Designing a minibinder against KefG

The target is the glutathione-regulated potassium-efflux system ancillary protein KefG, from Segatella.

Target sequence: MAKVLLVIGHSYQDYSVANKEIVKQLTEAIPGVEVDNLAELYPDFKIDIQAEQQKLLQADIIIVQSPLFWYSMSALTMRWWEETFAHGWAYGSTGTALKGKKIIFGITAGAPTEIYQGGNLGITDQDILNRFKVSAVFCNMEYLGGVFTGGLLNAGSGHLSEAAARAVQEHVDKIVKLIR

Starting binder: MSLDDFLDDLRKAKNVHEAREVIPEMIKYYGEAYDEGGGDEEEAENYEDDAYEFLKEVAKKFGIDEYLLADMLFN

Folding the sequences together gives this model.
Amino acid sequence: MAKVLLVIGHSYQDYSVANKEIVKQLTEAIPGVEVDNLAELYPDFKIDIQAEQQKLLQADIIIVQSPLFWYSMSALTMRWWEETFAHGWAYGSTGTALKGKKIIFGITAGAPTEIYQGGNLGITDQDILNRFKVSAVFCNMEYLGGVFTGGLLNAGSGHLSEAAARAVQEHVDKIVKLIR
Amino acid sequence: MSLDDFLDDLRKAKNVHEAREVIPEMIKYYGEAYDEGGGDEEEAENYEDDAYEFLKEVAKKFGIDEYLLADMLFN
């Protein structure tokens, strides 16, 4: 059975009901998933590089779940990538540690999905996901896909509306289908 | 407390950072109202409506794109 690592990149997860529900549903749908909650581990952005590299080495499939901040993954997720995916380990002539490992990106956005599908913004969800694909492929990983879900406002009530709950379920279902 | 109280706090905010600090109070307030109301779907929708209104007021006050704010403040 494939070992799955779920990396949670939300920097403010106490304020995001949608993020909490996505993580809950993913952990329910993927028996034995290892949860790597970056905000809990690294509130000061000081990444334990060796610990993170060991988690990656033990996984067959990595899911990186992050909000869209400034049209990218969160700063904490990007810091984690920058520090953990080191020259001579993840890439470079001797950097083969991640070769053949599979990766999925899950991205949520507050703005409506249509904004990212050829609206007036000038950048699409596929443009955004393609940047992460390039980073993964550069490290010799197999990109299984990305899932982008817009229109997700944090429901401050601690509960999602029916529409938001359906969007979260669809987001999770798409990620699970990429695992097979 | 109500949306008007949160908008009053927004009017005192000197920058986006101070305005952002109102959001956790909104979340706590509407979450308690939802729990007190027995899990009524209408209360979850009230939060979304009020969050959109607050978002528009922040965007207007500081001249910032409301979609960028939706991603940064309510995602």
């Amino acid at each position: 059975m494939a070992k799955v690592l779920l990396v949670i990149g939300h920097s403010y997860q106490d304020y995001s009901v949608a993020n909490k529900e996505i993580v809950k549903q993913l952990t329910e749908a993927i028996p034995g998933v290892e949860v790597d909650n970056l905000a809990e581990l690294y509130p000061d952005f000081k990444i334990d590089i060796q610990a993170e590299q060991q988690k990656l080495l033990q996984a067959d499939i990595i899911i990186v779940q992050s909000p869209l901040f400034w049209y990218s993954m969160s700063a904490l997720t990007m810091r984690w990538w920058e520090e953990t995916f080191a020259h001579g380990w993840a890439y470079g002539s001797t950097g083969t540690a991640l070769k053949g490992k599979k990766i999925i990106f899950g991205i949520t956005a507050g703005a409506p999905t249509e904004i990212y599908q050829g609206g007036n913004l000038g950048i699409t969800d596929q443009d955004i996901l393609n940047r992460f694909k390039v980073s993964a492929v550069f490290c010799n990983m197999e990109y299984l896909g990305g899932v982008f879900t817009g229109g997700l406002l944090n429901a401050g009530s601690g509960h999602l509306s029916e529409a938001a709950a359906r969007a979260v379920q669809e987001h999770v279902d798409k990620i699970v289908k990429l695992i097979r | 407390m109500s949306l008007d109280d949160f908008l009053d706090d927004l009017r005192k905010a000197k920058n986006v950072h101070e305005a952002r600090e109102v959001i956790p109070e909104m979340i706590k307030y509407y979450g308690e109202a939802y729990d007190e109301g027995g899990g009524d779907e209408e209360e979850a929708e009230n939060y979304e409506d009020d969050a959109y209104e607050f978002l528009k007021e922040v965007a207007k006050k500081f001249g910032i794109d409301e979609y960028l704010l939706a991603d940064m403040l309510f995602n």

All structures and binding effects here are computed rather than measured, and may be mistaken.

1. What does Arg20→Gly + Tyr30→Lys + Glu48→Leu do to the starting binder, whose position on the target is too uncertain to assign contacts? The design ranks lower and is set aside. It cannot be placed reliably either, so no contact explains the drop, though glycine may destabilize the binder's second helix.

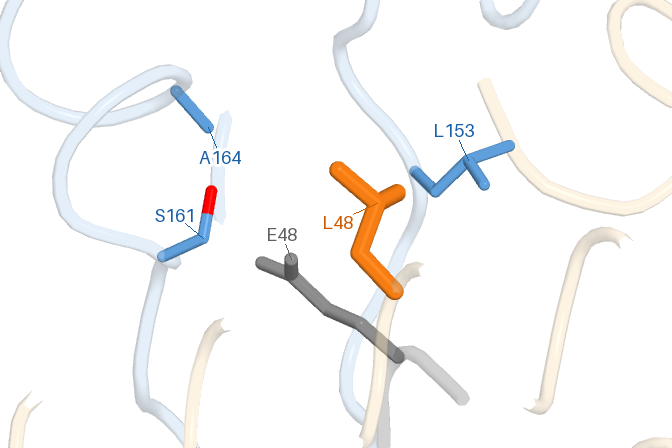
Binder swap Glu48→Leu with target Leu153, Ser161 and Ala164; in the close-ups, old side chains are gray, new ones orange and target residues blue. Only one of the repeated predictions is pictured each time, with dashes for its possible hydrogen bonds; some don't hold up in repeat predictions, and the text doesn't count them.

2. How does the starting binder fare with Asp71→Trp + Met72→Phe + Asn75→Lys, at a C-terminal end with no dependable contacts? This design is inferior by the score, and the start remains the parent sequence. The binding mode is still unresolved, leaving the cause unknown.

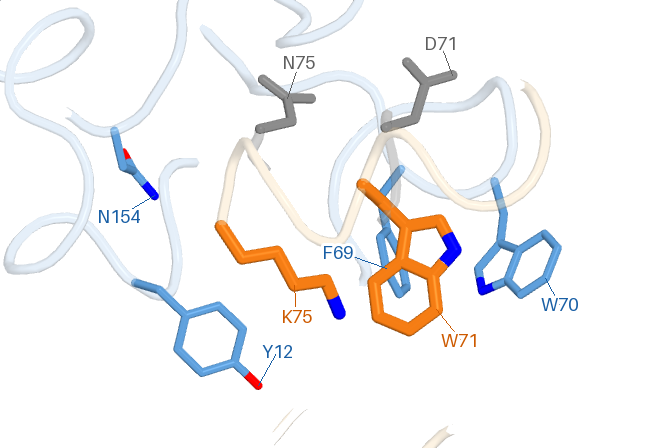
Asn75→Lys and Asp71→Trp with target Tyr12, Phe69, Trp70 and Asn154, the old binder overlaid on the new pose.

3. What comes of Pro24→Tyr + Met72→Gln + Phe74→Leu, again at positions with no known partners? The design ranks higher and becomes the parent sequence. A credible interface appears: Gln72, in the fourth helix, rests against target Phe69 and Trp70 and hydrogen-bonds to the Trp70 backbone. Leu74 meets target Leu153 and forms a backbone-to-backbone hydrogen bond with Asn154. These contacts may anchor the binder's end. Tyr24 makes no lasting contact, but replacing proline could steady the second helix.

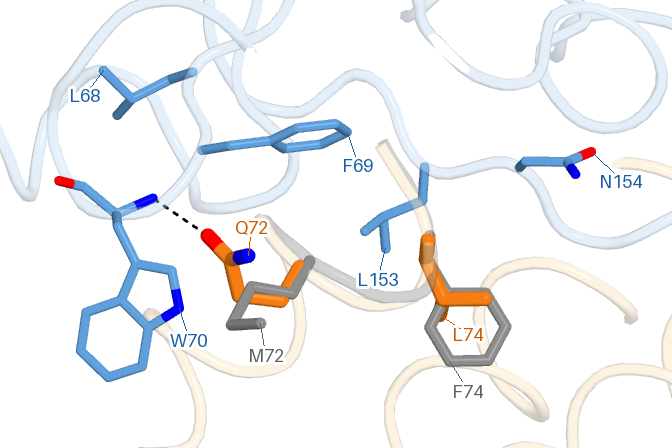
Phe74→Leu and Met72→Gln with target Leu68, Phe69, Trp70, Leu153 and Asn154.

4. Where does Lys28→Asp + Ala44→Leu + Leu68→Phe lead? In the parent, Lys28 has no regular partner, Ala44 grazes target His159 and Ser161, and binder Leu68 lies against target Trp70 and Tyr71. The result is far superior by the score, and all three swaps carry forward. Asp28 hydrogen-bonds to target Tyr15, Leu44 reaches Ser157 from the third helix, and Phe68 sits against Trp70. Larger hydrophobic side chains plausibly fill the interface better, but other contacts shift too, and no one swap can take the credit.

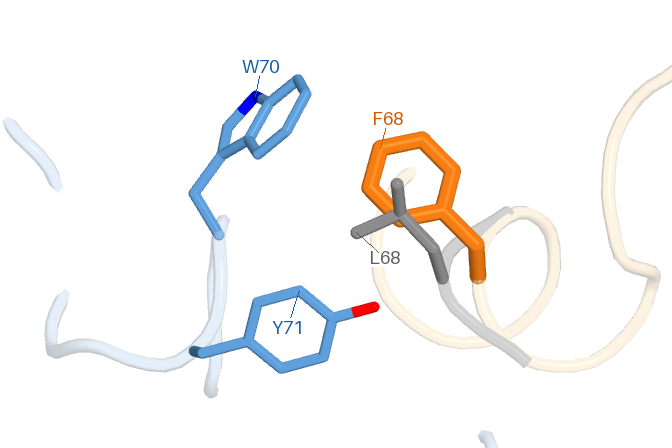
Binder swap Leu68→Phe with target Trp70 and Tyr71.

5. What follows from Ile23→Glu + Tyr47→Val + Phe68→Arg? Binder Ile23 and Tyr47 both touch target Ala155, Tyr47 also hydrogen-bonds to its backbone, and Phe68 contacts target Trp70. The design ranks far lower and is dropped. The binder no longer has a trustworthy placement. Putting charges at hydrophobic contacts while removing the tyrosine's hydroxyl probably costs too much at once.

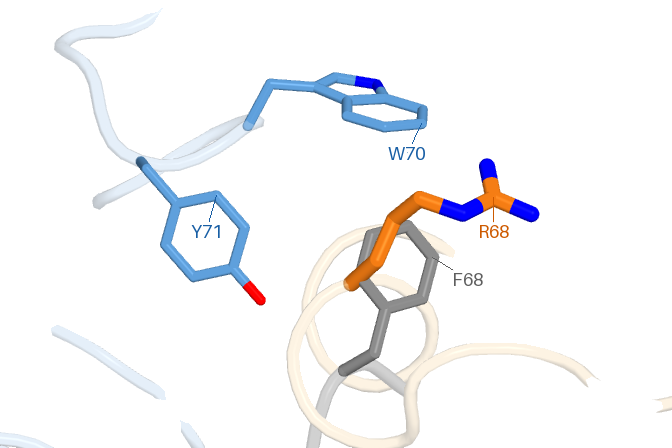
Phe68→Arg with target Trp70 and Tyr71.

6. What is the effect of Tyr30→Arg alone, where the second-helix tyrosine only skims target Gly156, Ser157 and His159? It is inferior by the score, so the parent stays. Arg30 settles against Gly156, but binder Met26 and Ile27 lose that residue, and Leu44 loses Ser157. The long, charged side chain may displace its neighbors from this target loop, outweighing a new hydrogen bond from binder Arg20 to target Tyr12.

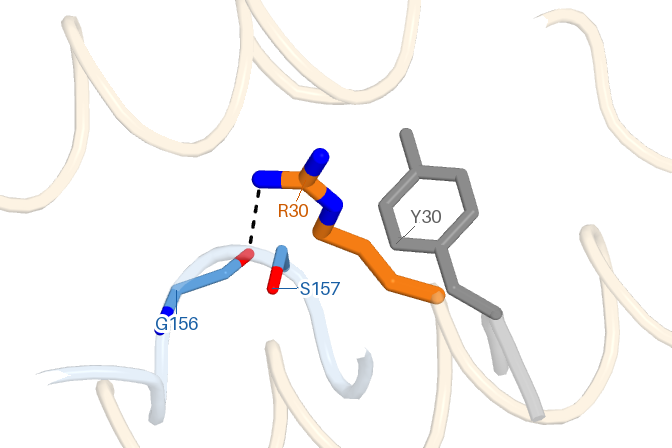
Tyr30→Arg with target Gly156 and Ser157.

7. How does Leu73→Trp play out, at a fourth-helix position with no consistent target contact? The design ranks higher and is the new parent sequence. Trp73 also stays clear of the target, yet contacts move: binder Ile27 gains target Ala155, Tyr34 gains Ser157 and Glu41 gains Ser161, while Tyr24, Met26 and Asp28 lose contacts. The effect is presumably indirect, perhaps through the way the large ring fits among the binder's own helices.

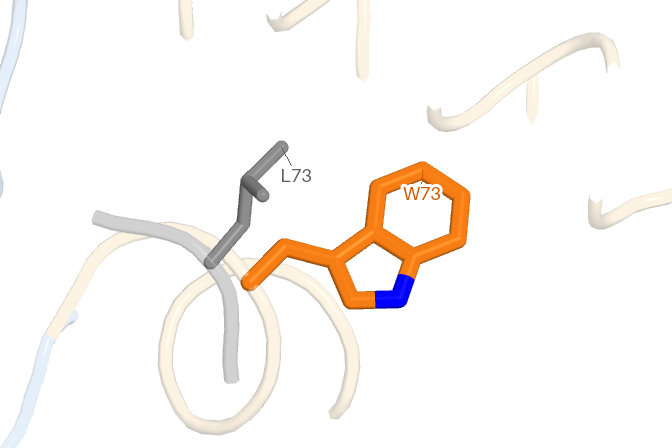
Binder swap Leu73→Trp, with no target residue near enough to draw.

8. What happens with Glu48→Asp + Asp71→Asn + Leu74→Glu? Binder Glu48 touches target Leu153 and hydrogen-bonds to Ser161. Asp71 hydrogen-bonds to target Tyr116 and the backbones of Gly110 and Ala111, while Leu74 contacts Leu153 and the Asn154 backbone. The design is far inferior by the score and is discarded. Its docking becomes uncertain. Each swap offers a possible reason: Asp48 has less reach, Asn71 lacks the charge that strengthens bonds to backbone NH groups, and Glu74 puts a charge beside a leucine.

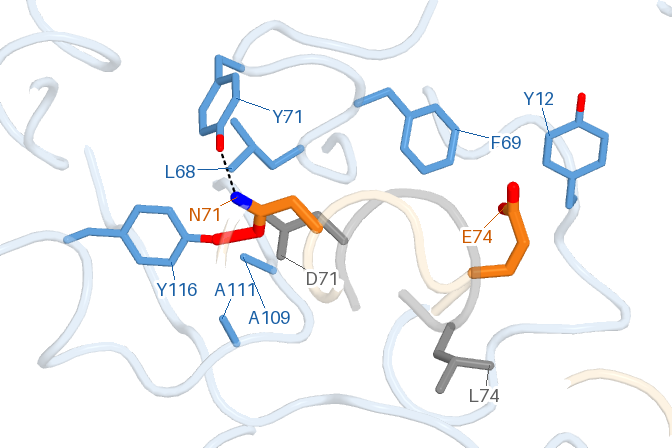
Asp71→Asn and Leu74→Glu with target residues including Tyr71, Ala109, Ala111 and Tyr116.

9. What about Leu44→Trp + Phe68→Leu + Ala70→Glu? In the parent, Leu44 touches target His159 and Ser161, Phe68 meets Trp70 and Tyr71, and Ala70 sits against Gly110. The design ranks far lower, leaving the parent in place. Trp44 adds target Ala155, the leucine at 68 keeps both aromatic partners, and Glu70 shifts to Ala111. Meanwhile binder Tyr52 loses target Pro112, and Asp65 loses Asn120 and Leu121. Extra bulk at 44 or 70 may push the binder out of its close fit.

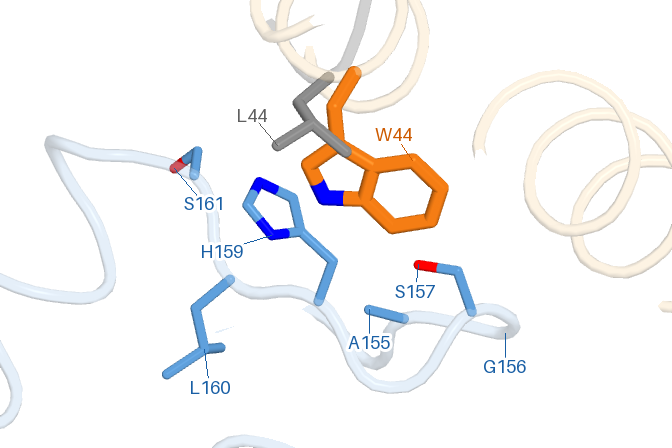
Leu44→Trp with target Ala155, Gly156, Ser157, His159, Leu160 and Ser161.

10. What does Tyr67→Lys do, given that this fourth-helix ring lies across target Ala111, Pro112 and Ile115? The design ranks about level with the parent, which is retained. Lys67 keeps Ala111 and Ile115 but not Pro112. Binder Asp65 loses target Asn120 and Leu121, and Asp71 no longer nestles against Tyr116. Lysine's long hydrocarbon stem may stand in for much of the ring, and the lost contacts appear dispensable here.

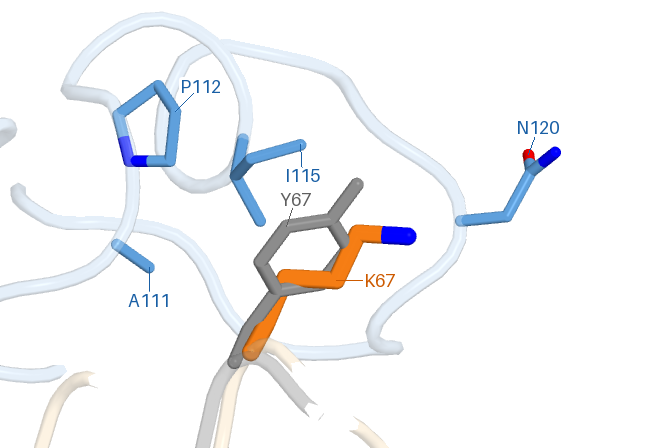
Tyr67→Lys with target Ala111, Pro112, Ile115 and Asn120.

11. How does the second helix take Ile27→Phe + Tyr34→Ile + Asp35→Ile? Ile27 contacts target Ala155, Tyr34 spans Ser157 and His159, and Asp35 just brushes Ser157. By the score this design is inferior, and it is not kept. Phe27 adds target Leu153, but Ile34 holds only His159 and Ile35 has no stable partner. The isoleucines probably suit this polar stretch of the target less well than the residues they replace.

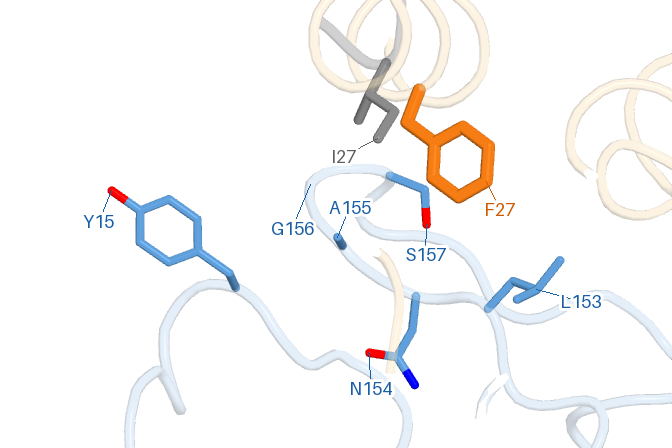
Ile27→Phe with target Tyr15 and the loop from Leu153 to Ser157.

12. What results from Leu44→Val + Asp65→Gln + Leu74→Met? Leu44 lies against target His159 and Ser161. Asp65, in a binder loop, hydrogen-bonds to target Asn120 and touches Leu121, and Leu74 engages Leu153 and Asn154. The design ranks lower and is left behind. Met74 preserves its contacts and adds a backbone bond to target Ala155, but Val44 loses His159, Gln65 disengages, and binder Ile27 and Glu41 lose contacts too. Valine may be too short to support this edge of the interface.

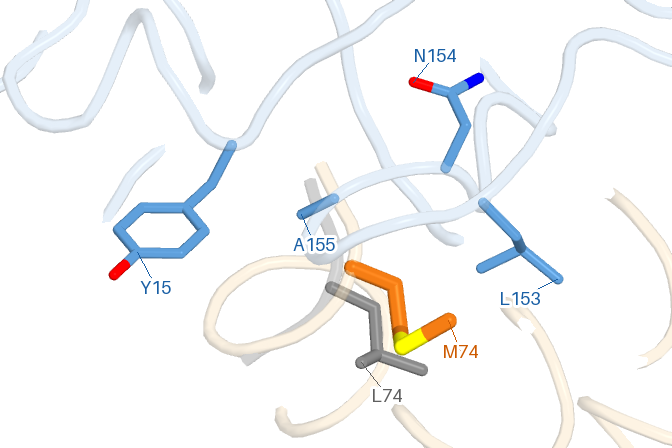
Leu74→Met with target Tyr15, Leu153, Asn154 and Ala155.

13. How do the aromatic positions respond to Tyr30→Phe + Tyr34→Gln + Phe68→Leu? Tyr30 now has no persistent target contact, Tyr34 covers target Ser157 and His159, and Phe68 meets Trp70 and Tyr71. The design is far inferior by the score, so the parent stands. Phe30 remains unengaged, Gln34 keeps only His159, and the leucine at 68 retains both partners. Binder Tyr47 picks up target Ser157, while Glu41 leaves Ser161 and Glu162. Both returns to leucine at 68 accompany large drops, suggesting that a ring fits better there, although neither isolates it.

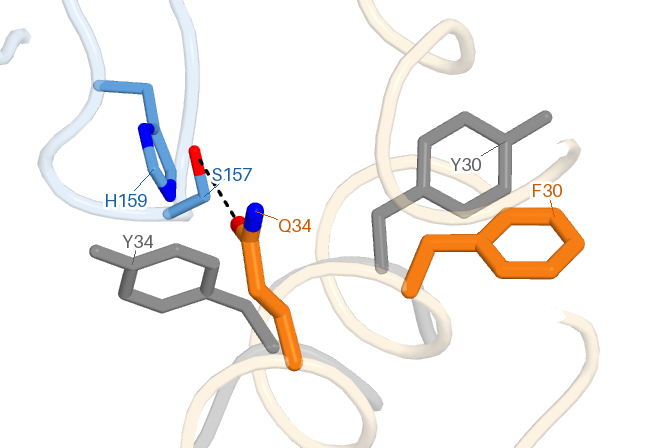
Tyr34→Gln and Tyr30→Phe with target Ser157 and His159, the old binder overlaid on the new pose.

14. What is the outcome of Tyr52→Phe + Phe68→Gln + Asn75→Ser? Third-helix Tyr52 hydrogen-bonds to the target Gly110 backbone and touches Pro112 and Leu153, while Phe68 contacts Trp70 and Tyr71. Terminal Asn75 touches target Pro67 and Ala109 and hydrogen-bonds to His10, Thr108 and the Leu68 backbone. The design ranks lower and is not adopted. Phe52, lacking the hydroxyl, keeps only Leu153, and Gln68 adds a hydrogen bond to Tyr71. Ser75 keeps His10 and Ala109 and gains target Ser16, but loses the rest. The missing hydroxyl and amide bonds likely outweigh the gains.

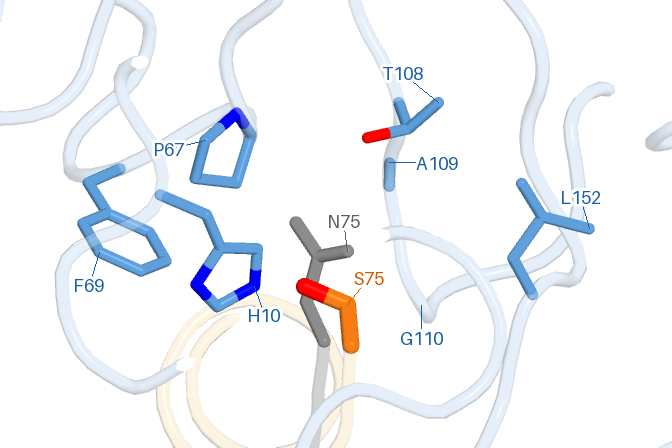
Asn75→Ser with target residues including His10, Pro67, Thr108 and Ala109.

15. Where does Tyr47→Arg + Ala70→Ser + Leu74→Tyr leave the binder? The original residues touch target Ala155, Gly110 and Leu153 respectively, and Leu74 also bonds to the Asn154 backbone. The design ranks far lower and is rejected. No dependable binding mode remains, so the cause is uncertain. Tyrosine may be too bulky at 74, where the poorly placed starting binder also has a ring.

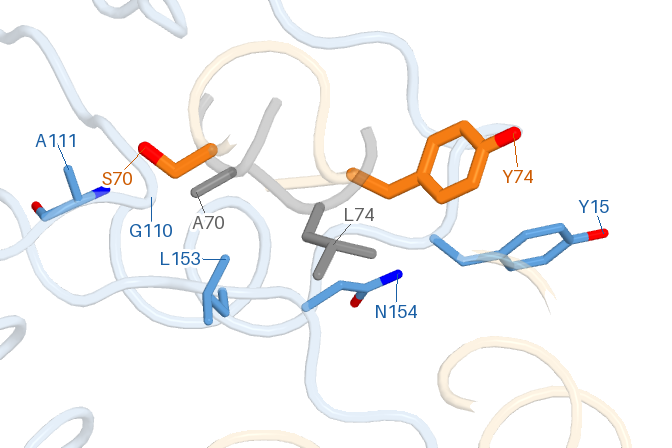
Leu74→Tyr and Ala70→Ser with target Tyr15, Gly110, Ala111, Leu153 and Asn154.

16. What does Tyr67→Ile change, where the tyrosine rests on target Ala111, Pro112 and Ile115? It is far inferior by the score, and the parent is unchanged. Ile67 trades Pro112 for Leu121, and binder Asp65 loses target Asn120 and Leu121. Lysine incurs these same losses without a penalty, so they do not explain the drop. Isoleucine's branch close to the backbone may fit this helical position poorly, whereas tyrosine and lysine both extend outward before meeting the target.

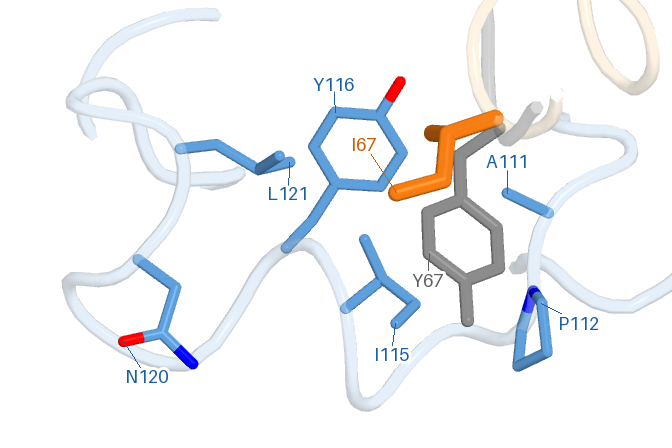
Tyr67→Ile with target Ala111, Pro112, Ile115, Tyr116, Asn120 and Leu121.

17. How does Tyr34→Phe + Leu44→Phe + Ala51→Tyr fare? Tyr34 touches target Ser157 and His159, Leu44 touches His159 and Ser161, and third-helix Ala51 only grazes Leu153. The design ranks lower and is passed over. Tyr51 reaches target Leu153 and Ala155, and binder Tyr47 gains Ser161. However, Phe34 loses Ser157, Phe44 merely skims His159, and binder Ile27 and Glu41 lose contacts. The added rings may rearrange the fit along this loop without improving it.

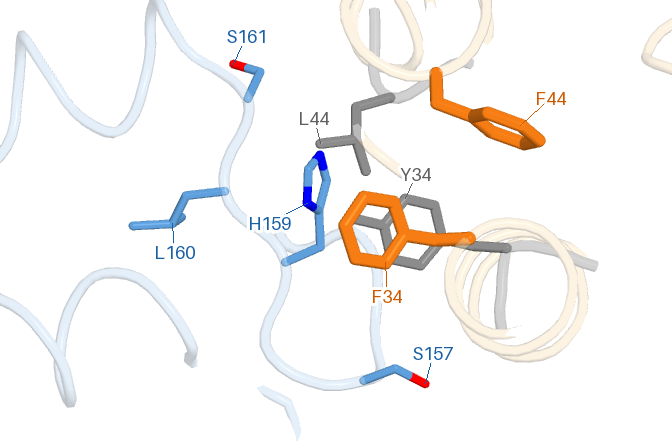
Tyr34→Phe and Leu44→Phe with target Ser157, His159, Leu160 and Ser161.

The best design overall is design 7, which carries Pro24→Tyr + Lys28→Asp + Ala44→Leu + Leu68→Phe + Met72→Gln + Leu73→Trp + Phe74→Leu. It ranks far higher than the start, and its interface is predicted with confidence.

Final binder: MSLDDFLDDLRKAKNVHEAREVIYEMIDYYGEAYDEGGGDEEELENYEDDAYEFLKEVAKKFGIDEYFLADQWLN

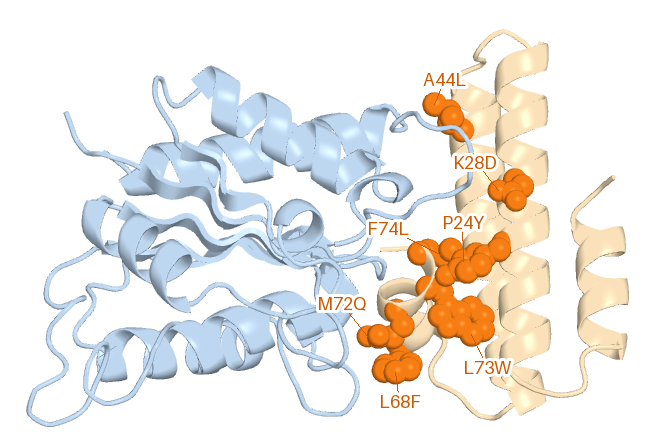
The final complex, with the target pale blue, the binder pale orange and side chains that differ from the start as orange spheres.

The predictions favor a binder whose fourth helix and C-terminus combine close hydrophobic contact with hydrogen bonds to the target's backbone. That means aromatic Phe68 against target Trp70 and Tyr71, small Ala70 against Gly110, and Leu74 beside Leu153. Asp71, Gln72 and Asn75 supply polar groups for the target's backbone, as does the Tyr52 hydroxyl. Position 67 accepts tyrosine or lysine, and tryptophan is favored at 73 without touching the target.

Along the target loop from Leu153 to Ser161, the predictions favor medium-sized hydrophobic residues at binder positions 27 and 44, tyrosines at 34 and 47, and the reach of Glu48. Single swaps argue against isoleucine at 67 and arginine at 30. Combined swaps argue more tentatively against charges at 68, 70 and 74, rings at 44 and 74, and trimming the side chains that hydrogen-bond to the target.